# Designing a minibinder for a CheW-like protein

The target is a CheW-like domain-containing protein from Treponema primitia.

Target sequence: MPETNEETEVFNGEKYLIFTILGKFYTFPSRIISEVTAFDTVYPLPLLPEYVMGIINRYSAPYALVDIGLLIQKNPTPRAKVVVLKETVEKIAFLIDDVVDIIDIAQSDLLKLEQGTEVNDATDIIESSFEWHDTNVFVLNFRQIISRVVSEFRI

Starting binder: MSLKKFKNSRFGKLFDEEIKEAKKDEFDDDSDDDDSDEYKEALKAFMKSIKDLIEKGVPDELIEEIIPIMARTLVKRLKR

The two are predicted to dock like this:
Amino acid sequence: MPETNEETEVFNGEKYLIFTILGKFYTFPSRIISEVTAFDTVYPLPLLPEYVMGIINRYSAPYALVDIGLLIQKNPTPRAKVVVLKETVEKIAFLIDDVVDIIDIAQSDLLKLEQGTEVNDATDIIESSFEWHDTNVFVLNFRQIISRVVSEFRI
Amino acid sequence: MSLKKFKNSRFGKLFDEEIKEAKKDEFDDDSDDDDSDEYKEALKAFMKSIKDLIEKGVPDELIEEIIPIMARTLVKRLKR
Repeated sequence: MPETNEETEVFNGEKYLIFTILGKFYTFPSRIISEVTAFDTVYPLPLLPEYVMGIINRYSAPYALVDIGLLIQKNPTPRAKVVVLKETVEKIAFLIDDVVDIIDIAQSDLLKLEQGTEVNDATDIIESSFEWHDTNVFVLNFRQIISRVVSEFRI
Repeated sequence: MSLKKFKNSRFGKLFDEEIKEAKKDEFDDDSDDDDSDEYKEALKAFMKSIKDLIEKGVPDELIEEIIPIMARTLVKRLKR
């Protein structure tokens, strides 16, 4: 009978939902995500930052729809899918291309990104990265993104 | 619908109330800059947005939740 090292399998990490935005791989910790849905309808409002598309309806509650592609890559994200945050975090949702996978990532596999890199400019929107299937996945700084949205208008 | 007709509607009255509340949170005193051209243009844009929501058949409950957001956004933008 093979022995399993269940104590060595105690994972010091968490689950990440990997998705694409404009062909590049990004992620949030799955613990902040309520669901992923197909894009349906956004109601534009005047005087919002260019990266805030407007309001979407979530069971009669308004959520701000944010386009991270405009924020990071200065290009609009296709209106394909939406990652909805848990209401306990903030009433915000994000445009994405598509979901790729949900995976467990050990904290030791996260590589902190220094400010001033091409990917993580002075905005500090990307906090870390990890390698997955010979590609880099960029961990979005969801607290910084949420803080920026809330500072410009409030749900 | 006209601006006057909108202001007399339930949604227009709610919007006016939310503007007043948002100004209390954003200003230390009673500012009377409501007559600026920038304010009037922004008000028209928000009125058009509410009218468009109504025409698209958006439920009244959602419009009532959006109006405070619009009001706070308007006041915050004009403070700059």

Every structure and binding outcome here is a computed prediction, and none has been measured.

## Polar residues of binder helix 4

Does the Arg72Gln/Lys76Tyr variant outperform the parent sequence, the best binder so far? In the starting binder, Arg72 and Lys76 hydrogen-bond to the backbone of target Arg154 and Ser151, respectively.

Result: No, they are predicted to perform alike, so the parent stays. Both new side chains only graze those partners, and some packing elsewhere disappears. The two hydrogen bonds seem dispensable, perhaps because water competes for them.

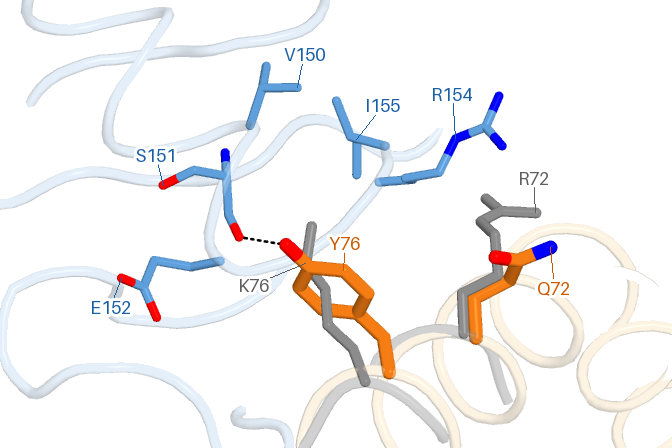
Arg72Gln/Lys76Tyr near target Ser151 and Arg154, with old side chains gray, new ones orange and target residues blue. Throughout, dashed lines are the polar contacts of just the one model drawn; the text follows the consensus of the predictions, so the two can differ.

Is Glu65Leu/Lys76Glu a good or bad idea for binding? Binder Glu65 rests on target Pro62, while Lys76 bonds to target Ser151.

Result: Neither; predicted binding holds steady, and the parent stays. Leu65 brushes target Ser60, and Glu76 finds no lasting partner. Even reversing the charge at 76 appears tolerable.

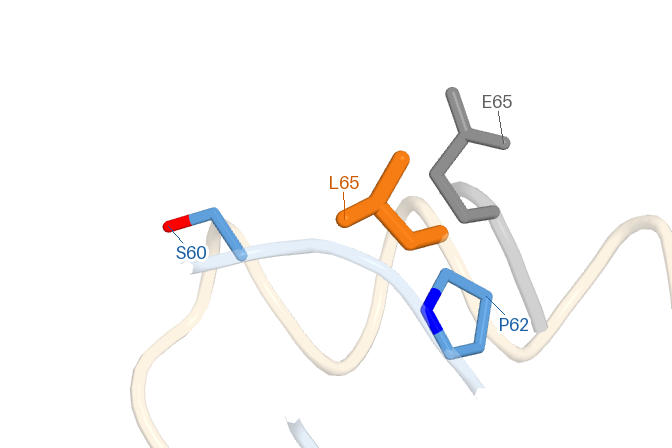
Glu65Leu beside target Ser60 and Pro62.

## Around the target's prolines and leucines

Does Phe46Leu/Glu65Trp damage binding? Binder Phe46, in helix 3, covers target Pro46 and Leu47, and Glu65 meets target Pro62.

Result: It does; predicted binding suffers badly. No reliable complex emerges. Leucine may cover too little surface, or tryptophan may be too bulky.

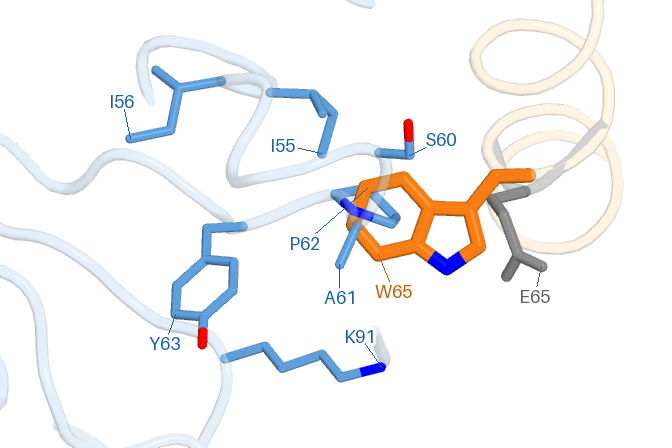
Glu65Trp near target Ser60 and Pro62, with the variant laid onto the parent's pose.

What does Glu65Thr/Ile66Thr do to affinity? Next to Glu65, binder Ile66 packs against target Leu45 and Ile55.

Result: It sharply lowers predicted affinity. The binder's placement becomes uncertain. Threonine puts a hydroxyl into a greasy contact at 66 and is a poor helix former, either of which could matter.

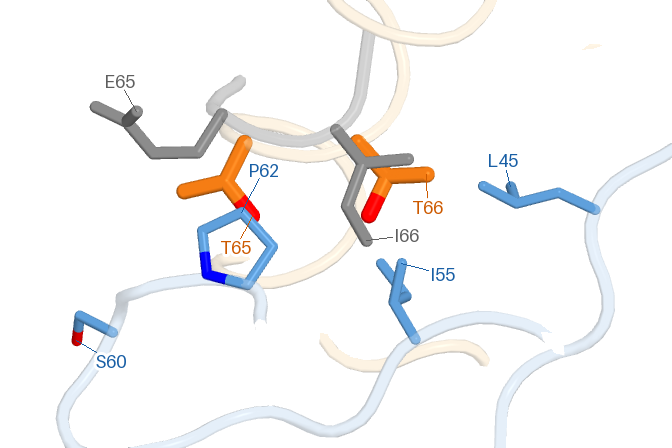
Glu65Thr/Ile66Thr near target Leu45, Ile55 and Pro62.

Is binding up, down or flat after Ala45Glu/Lys56Met? In binder helix 3, Ala45 sits on target Pro46 and Lys56 on target Tyr43.

Result: Down, in the prediction. Met56 keeps the tyrosine contact and binder Leu62 gains one, but Glu45 only skims target Pro46 and Leu47. A carboxylate probably suits that nonpolar patch poorly, though Met56 may share the blame.

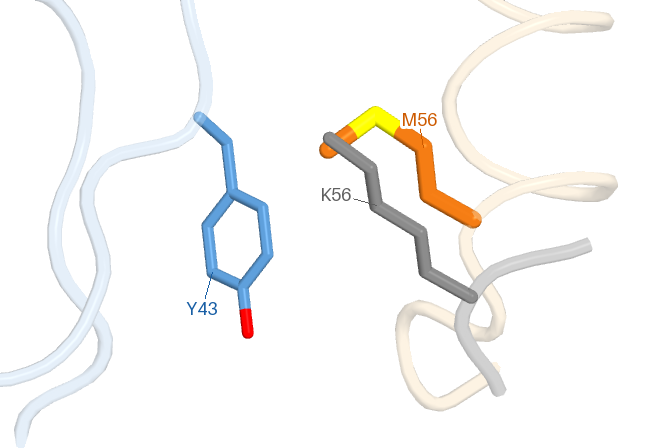
Lys56Met beside target Tyr43.

Is binding preserved in the Ser49Glu/Glu65Tyr variant? Binder Ser49, in helix 3, lightly touches target Pro44, Leu45 and Pro46, while Glu65 lies against target Pro62.

Result: No, predicted binding is greatly reduced. The model settles on no dependable arrangement. Both side chains grow, so crowding is plausible, and Glu49 also brings charge toward a nonpolar loop.

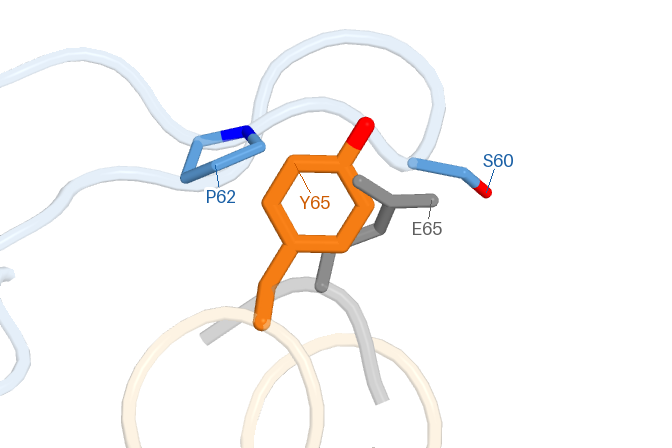
Glu65Tyr beside target Ser60 and Pro62.

Does Ser49Tyr/Leu62Arg outperform the parent sequence? Binder Ser49 borders target Pro46, and Leu62, in helix 4, packs against target Asn57 and Pro62.

Result: No, it is predicted to underperform by a wide margin. Its position on the target is unresolved. Tyrosine may not fit at 49, and arginine may be costly to bury at 62.

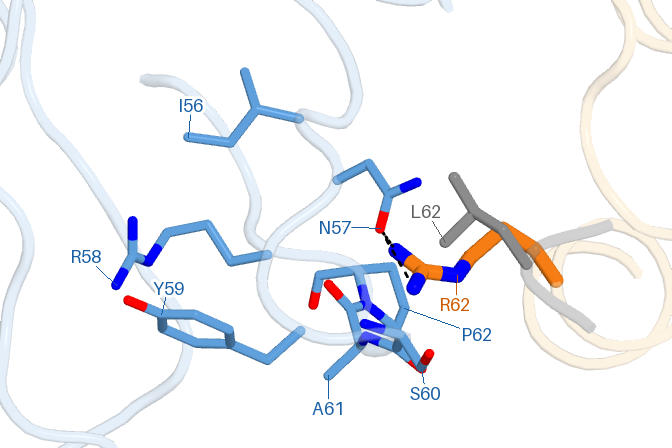
Leu62Arg near target Asn57, Ser60 and Pro62.

Is Met70Ile/Leu74Ala a good or bad idea? In binder helix 4, Met70 lies on target Leu45, and Leu74 just reaches target Leu47.

Result: A bad idea; predicted binding drops steeply. No convincing docking remains. Branched isoleucine may lack methionine's flexible reach, while alanine could weaken the binder's own packing.

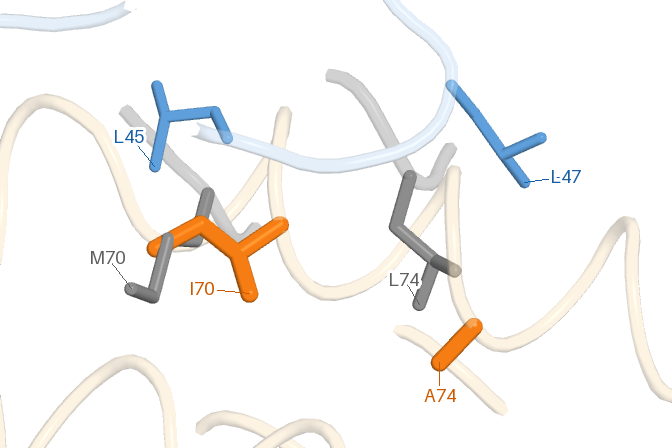
Met70Ile/Leu74Ala near target Leu45 and Leu47.

Does Leu62Tyr/Met70Lys damage binding? Binder Leu62 contacts target Asn57 and Pro62, and Met70 contacts target Leu45.

Result: It does, severely, according to the prediction. The complex is too uncertain for its contacts to be read. Both changes add polar groups where nonpolar side chains sat, which may make burial unfavorable.

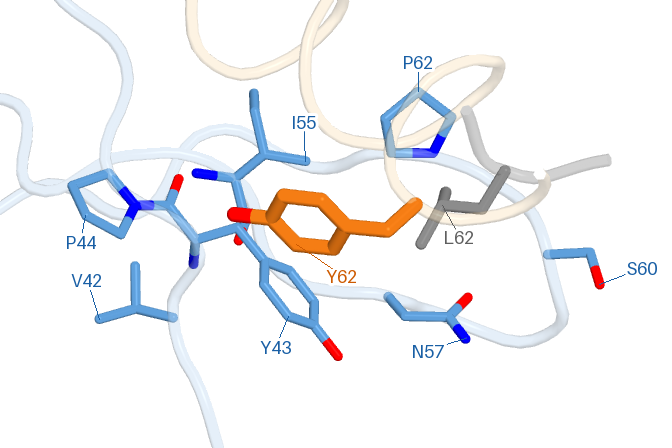
Leu62Tyr near target Tyr43, Asn57 and Pro62, with the variant laid onto the parent's pose.

What does Phe46Tyr/Glu65Phe do to affinity? Binder Phe46 leans on target Pro46 and Leu47, and Glu65 on target Pro62.

Result: It lowers predicted affinity greatly. Again there is no trustworthy pose. The added hydroxyl at 46 could be responsible, but every aromatic tried at 65 has also accompanied a large loss.

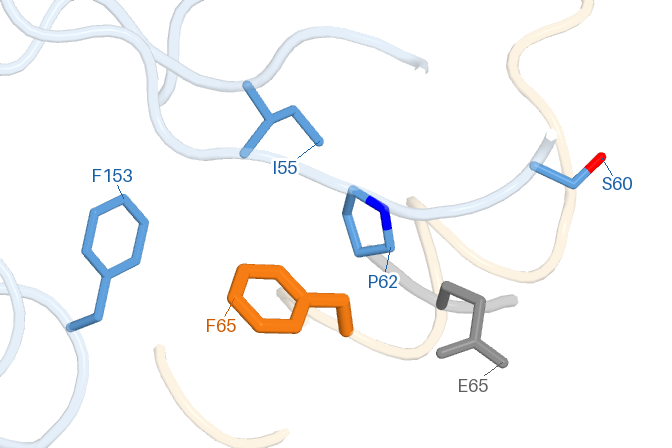
Glu65Phe near target Ile55, Pro62 and Phe153.

## The target's C-terminal tail and Leu47 loop

Is binding up, down or flat after Ile69Val/Lys76Arg? Binder Ile69, in helix 4, spans target Pro62, Phe153 and Ile155, while Lys76 bonds to target Ser151.

Result: Predicted binding is down. Val69 retains only Phe153, and Arg76 grazes target Ser151 and Arg154. Since position 76 has tolerated other changes, the shorter reach of valine is the likelier cause.

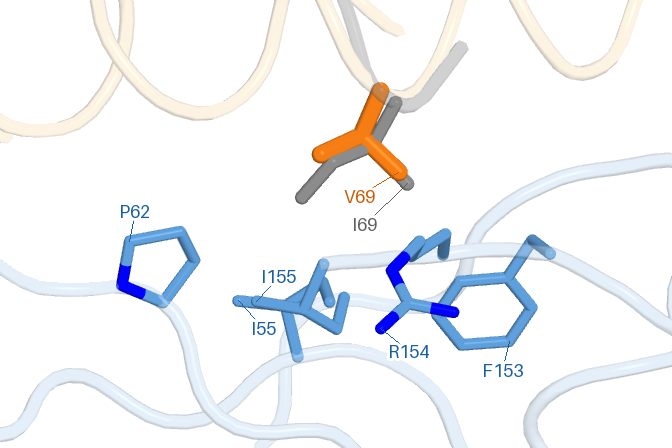
Ile69Val near target Pro62, Phe153 and Ile155.

Is binding preserved in Ser49Val/Arg77Val? Binder Ser49 has slight contact with target Pro46. Arg77, in helix 4, packs against target Leu47 and hydrogen-bonds to its backbone.

Result: Yes, predicted binding is essentially preserved, and the parent stays. Val49 settles onto Pro46, and Val77 keeps the Leu47 packing without the bond. Binder Ile66 and Thr73 lose contacts, so gains and losses may cancel.

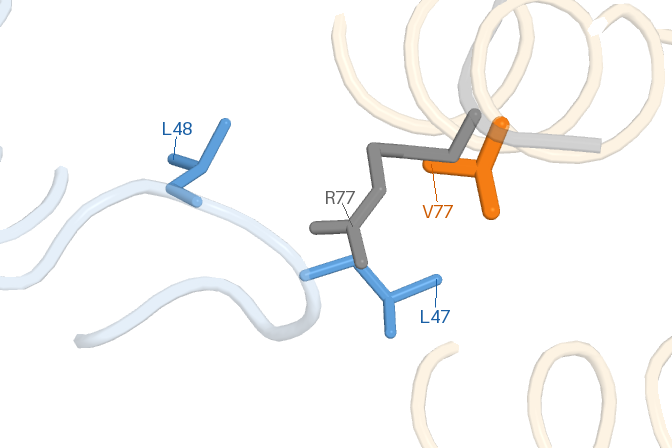
Arg77Val beside target Leu47 and Leu48.

Does Ser49Ala/Arg77Asn outperform the parent sequence? The same two binder residues change: Ser49 near target Pro46, and Arg77 on target Leu47.

Result: Yes, it is predicted to outperform, and it becomes the parent. Ala49 packs against Pro46, Asn77 stays on Leu47, and binder Arg72 gains a hydrogen bond to the backbone of target Ile155. Small, nonpolar, helix-favoring alanine plausibly suits 49, although its contribution cannot be separated from Asn77's.

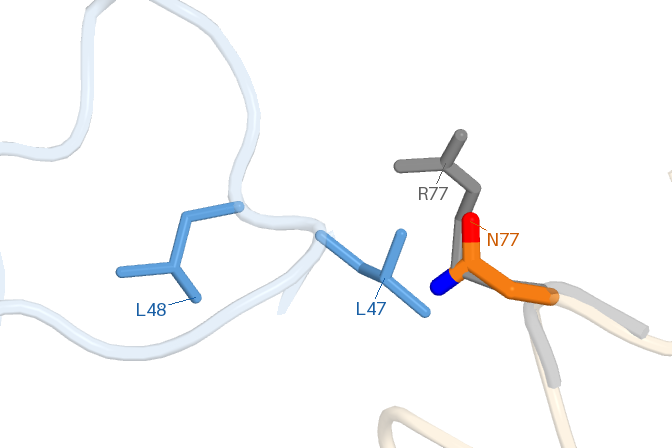
Arg77Asn beside target Leu47 and Leu48.

Is Lys56Phe/Asn77Phe a good or bad idea? Binder Lys56 lies against target Tyr43, and the newly adopted Asn77 against target Leu47.

Result: A bad idea; predicted binding drops. Both rings keep those partners, but binder Ile69 and Arg72 lose hold of target Ile155. The extra bulk may shift the binder away from the target's tail.

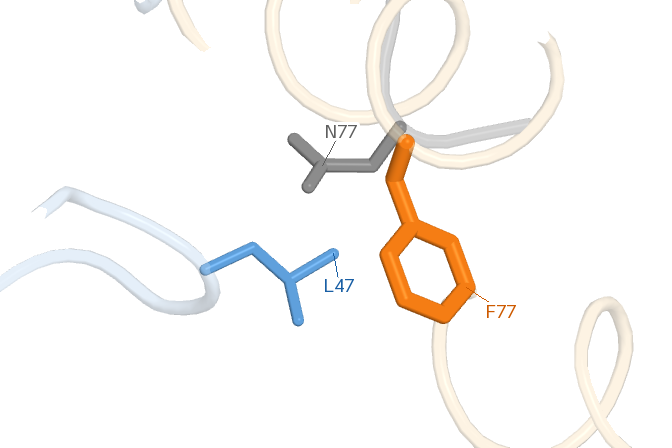
Asn77Phe beside target Leu47.

Does Met70Leu/Thr73Lys damage binding? Binder Met70 packs against target Leu45, and Thr73, a helical turn later, against target Leu47.

Result: It does; predicted binding suffers heavily. Both contacts survive, and Lys73 adds backbone hydrogen bonds to target Leu47 and Glu152, plus a salt bridge to the latter. Yet binder Ala45 leaves target Pro46, and the contacts with target Ile155 vanish. New polar bonds apparently cannot make up for a disturbed fit.

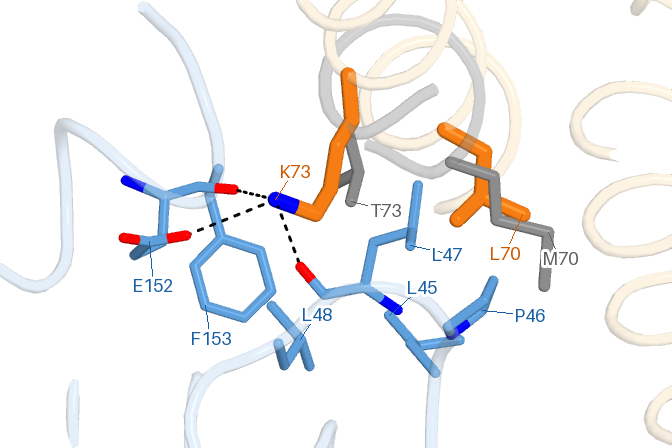
Met70Leu/Thr73Lys near target Leu45, Leu47 and Glu152.

## Along binder helix 4

What does Leu62Ile/Arg80Thr do to affinity? Binder Leu62 touches target Asn57 and Pro62, whereas the terminal Arg80 has no stable partner.

Result: It lowers predicted affinity substantially. Ile62 trades target Pro62 for Ser60, binder Ile66 leaves target Leu45, and Arg72 loses its bond to target Ile155. Thr80 remains unengaged, so the suspect is isoleucine's branching close to the backbone.

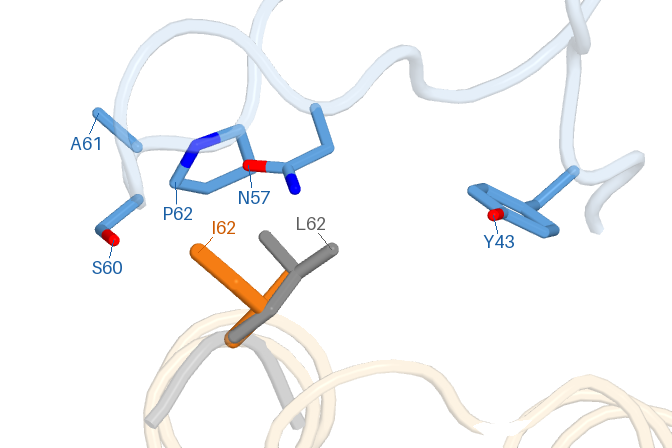
Leu62Ile near target Asn57, Ser60 and Pro62.

Is binding up, down or flat after Lys56Arg/Leu62Tyr? Binder Lys56 meets target Tyr43, and Leu62 meets target Asn57 and Pro62.

Result: Far down, in the prediction. No credible complex forms. Tyr62 has now appeared in two large losses, which casts suspicion on it, though neither variant tests it alone.

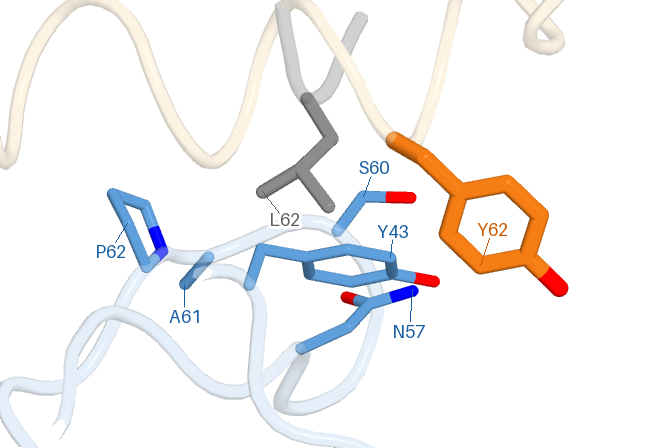
Leu62Tyr near target Tyr43, Asn57 and Pro62, with the variant laid onto the parent's pose.

Is binding preserved in Leu62Phe/Glu65Lys? Binder Leu62 and Glu65 both rest on target Pro62, with Leu62 also touching target Asn57.

Result: Predicted binding is preserved and improved, and this variant becomes the parent. Phe62 nestles among target Tyr43, Ile55, Asn57, Ser60, Ala61 and Pro62. Lys65 keeps the proline contact and hydrogen-bonds to the backbone of target Ser60. Either change could drive the gain. The contrast with tyrosine suggests that this hollow accepts a ring but not its hydroxyl.

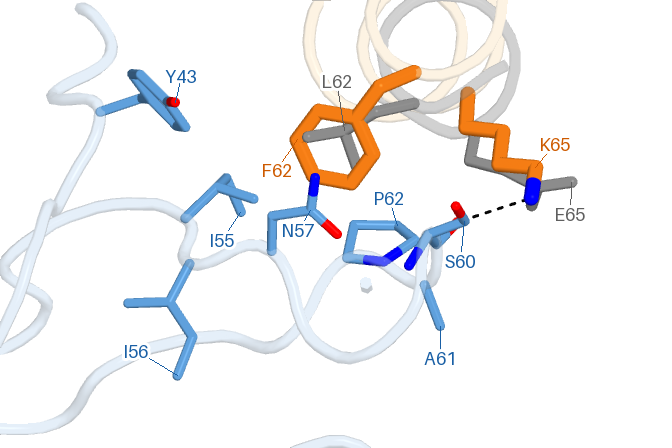
Leu62Phe/Glu65Lys among target Tyr43, Ile55, Asn57, Ser60 and Pro62.

Does Arg72Val/Lys76Arg outperform the parent sequence? Binder Arg72 bonds to the backbone of target Ile155 but sits near the like-charged target Arg154. Lys76 bonds to target Ser151 and packs against target Glu152.

Result: No, they are predicted to perform alike, so the parent stays. Val72 packs against Arg154, and Arg76 only brushes the tail. Relief from charge repulsion may offset the lost hydrogen bonds.

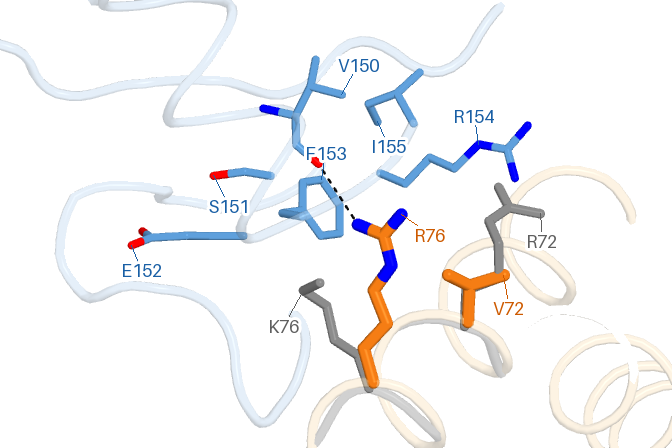
Arg72Val/Lys76Arg near target Ser151, Glu152, Arg154 and Ile155.

## What this target wants

The best design carries Ser49Ala/Leu62Phe/Glu65Lys/Arg77Asn. It has a confidently modelled interface and is predicted to bind far better than the starting binder.

Final binder: MSLKKFKNSRFGKLFDEEIKEAKKDEFDDDSDDDDSDEYKEALKAFMKAIKDLIEKGVPDEFIEKIIPIMARTLVKNLKR

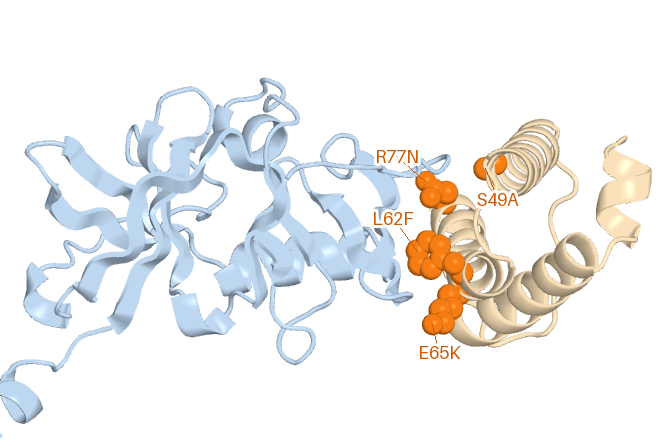
The final complex, with the target pale blue, the binder pale orange and side chains that differ from the start as orange spheres.

The predictions favor a closely fitted, largely nonpolar face built from binder helices 3 and 4. Because changes came in pairs, the preferences at single positions are inferences.

On helix 3, the favored binder has alanines at 45 and 49 and phenylalanine at 46 against target Pro46, while Leu53 and the adjoining loop's Val58 cover target Tyr43. On helix 4, it has Phe62 in the hollow beside target Pro62 and Lys65 reaching the backbone of target Ser60. Binder Ile66 and Met70 cover target Leu45, Ile69 reaches target Phe153 and Ile155, and the compact Thr73 and Asn77 meet target Leu47. Binder positions 72 and 76 accept varied chemistry.

The predictions disfavor acidic or bulky residues facing target Pro46, polar groups or isoleucine at binder position 62, and aromatics at 65. They also argue against shortening Ile66 or Ile69, replacing Phe46, Lys56 or Met70, and adding a salt bridge at the expense of existing packing.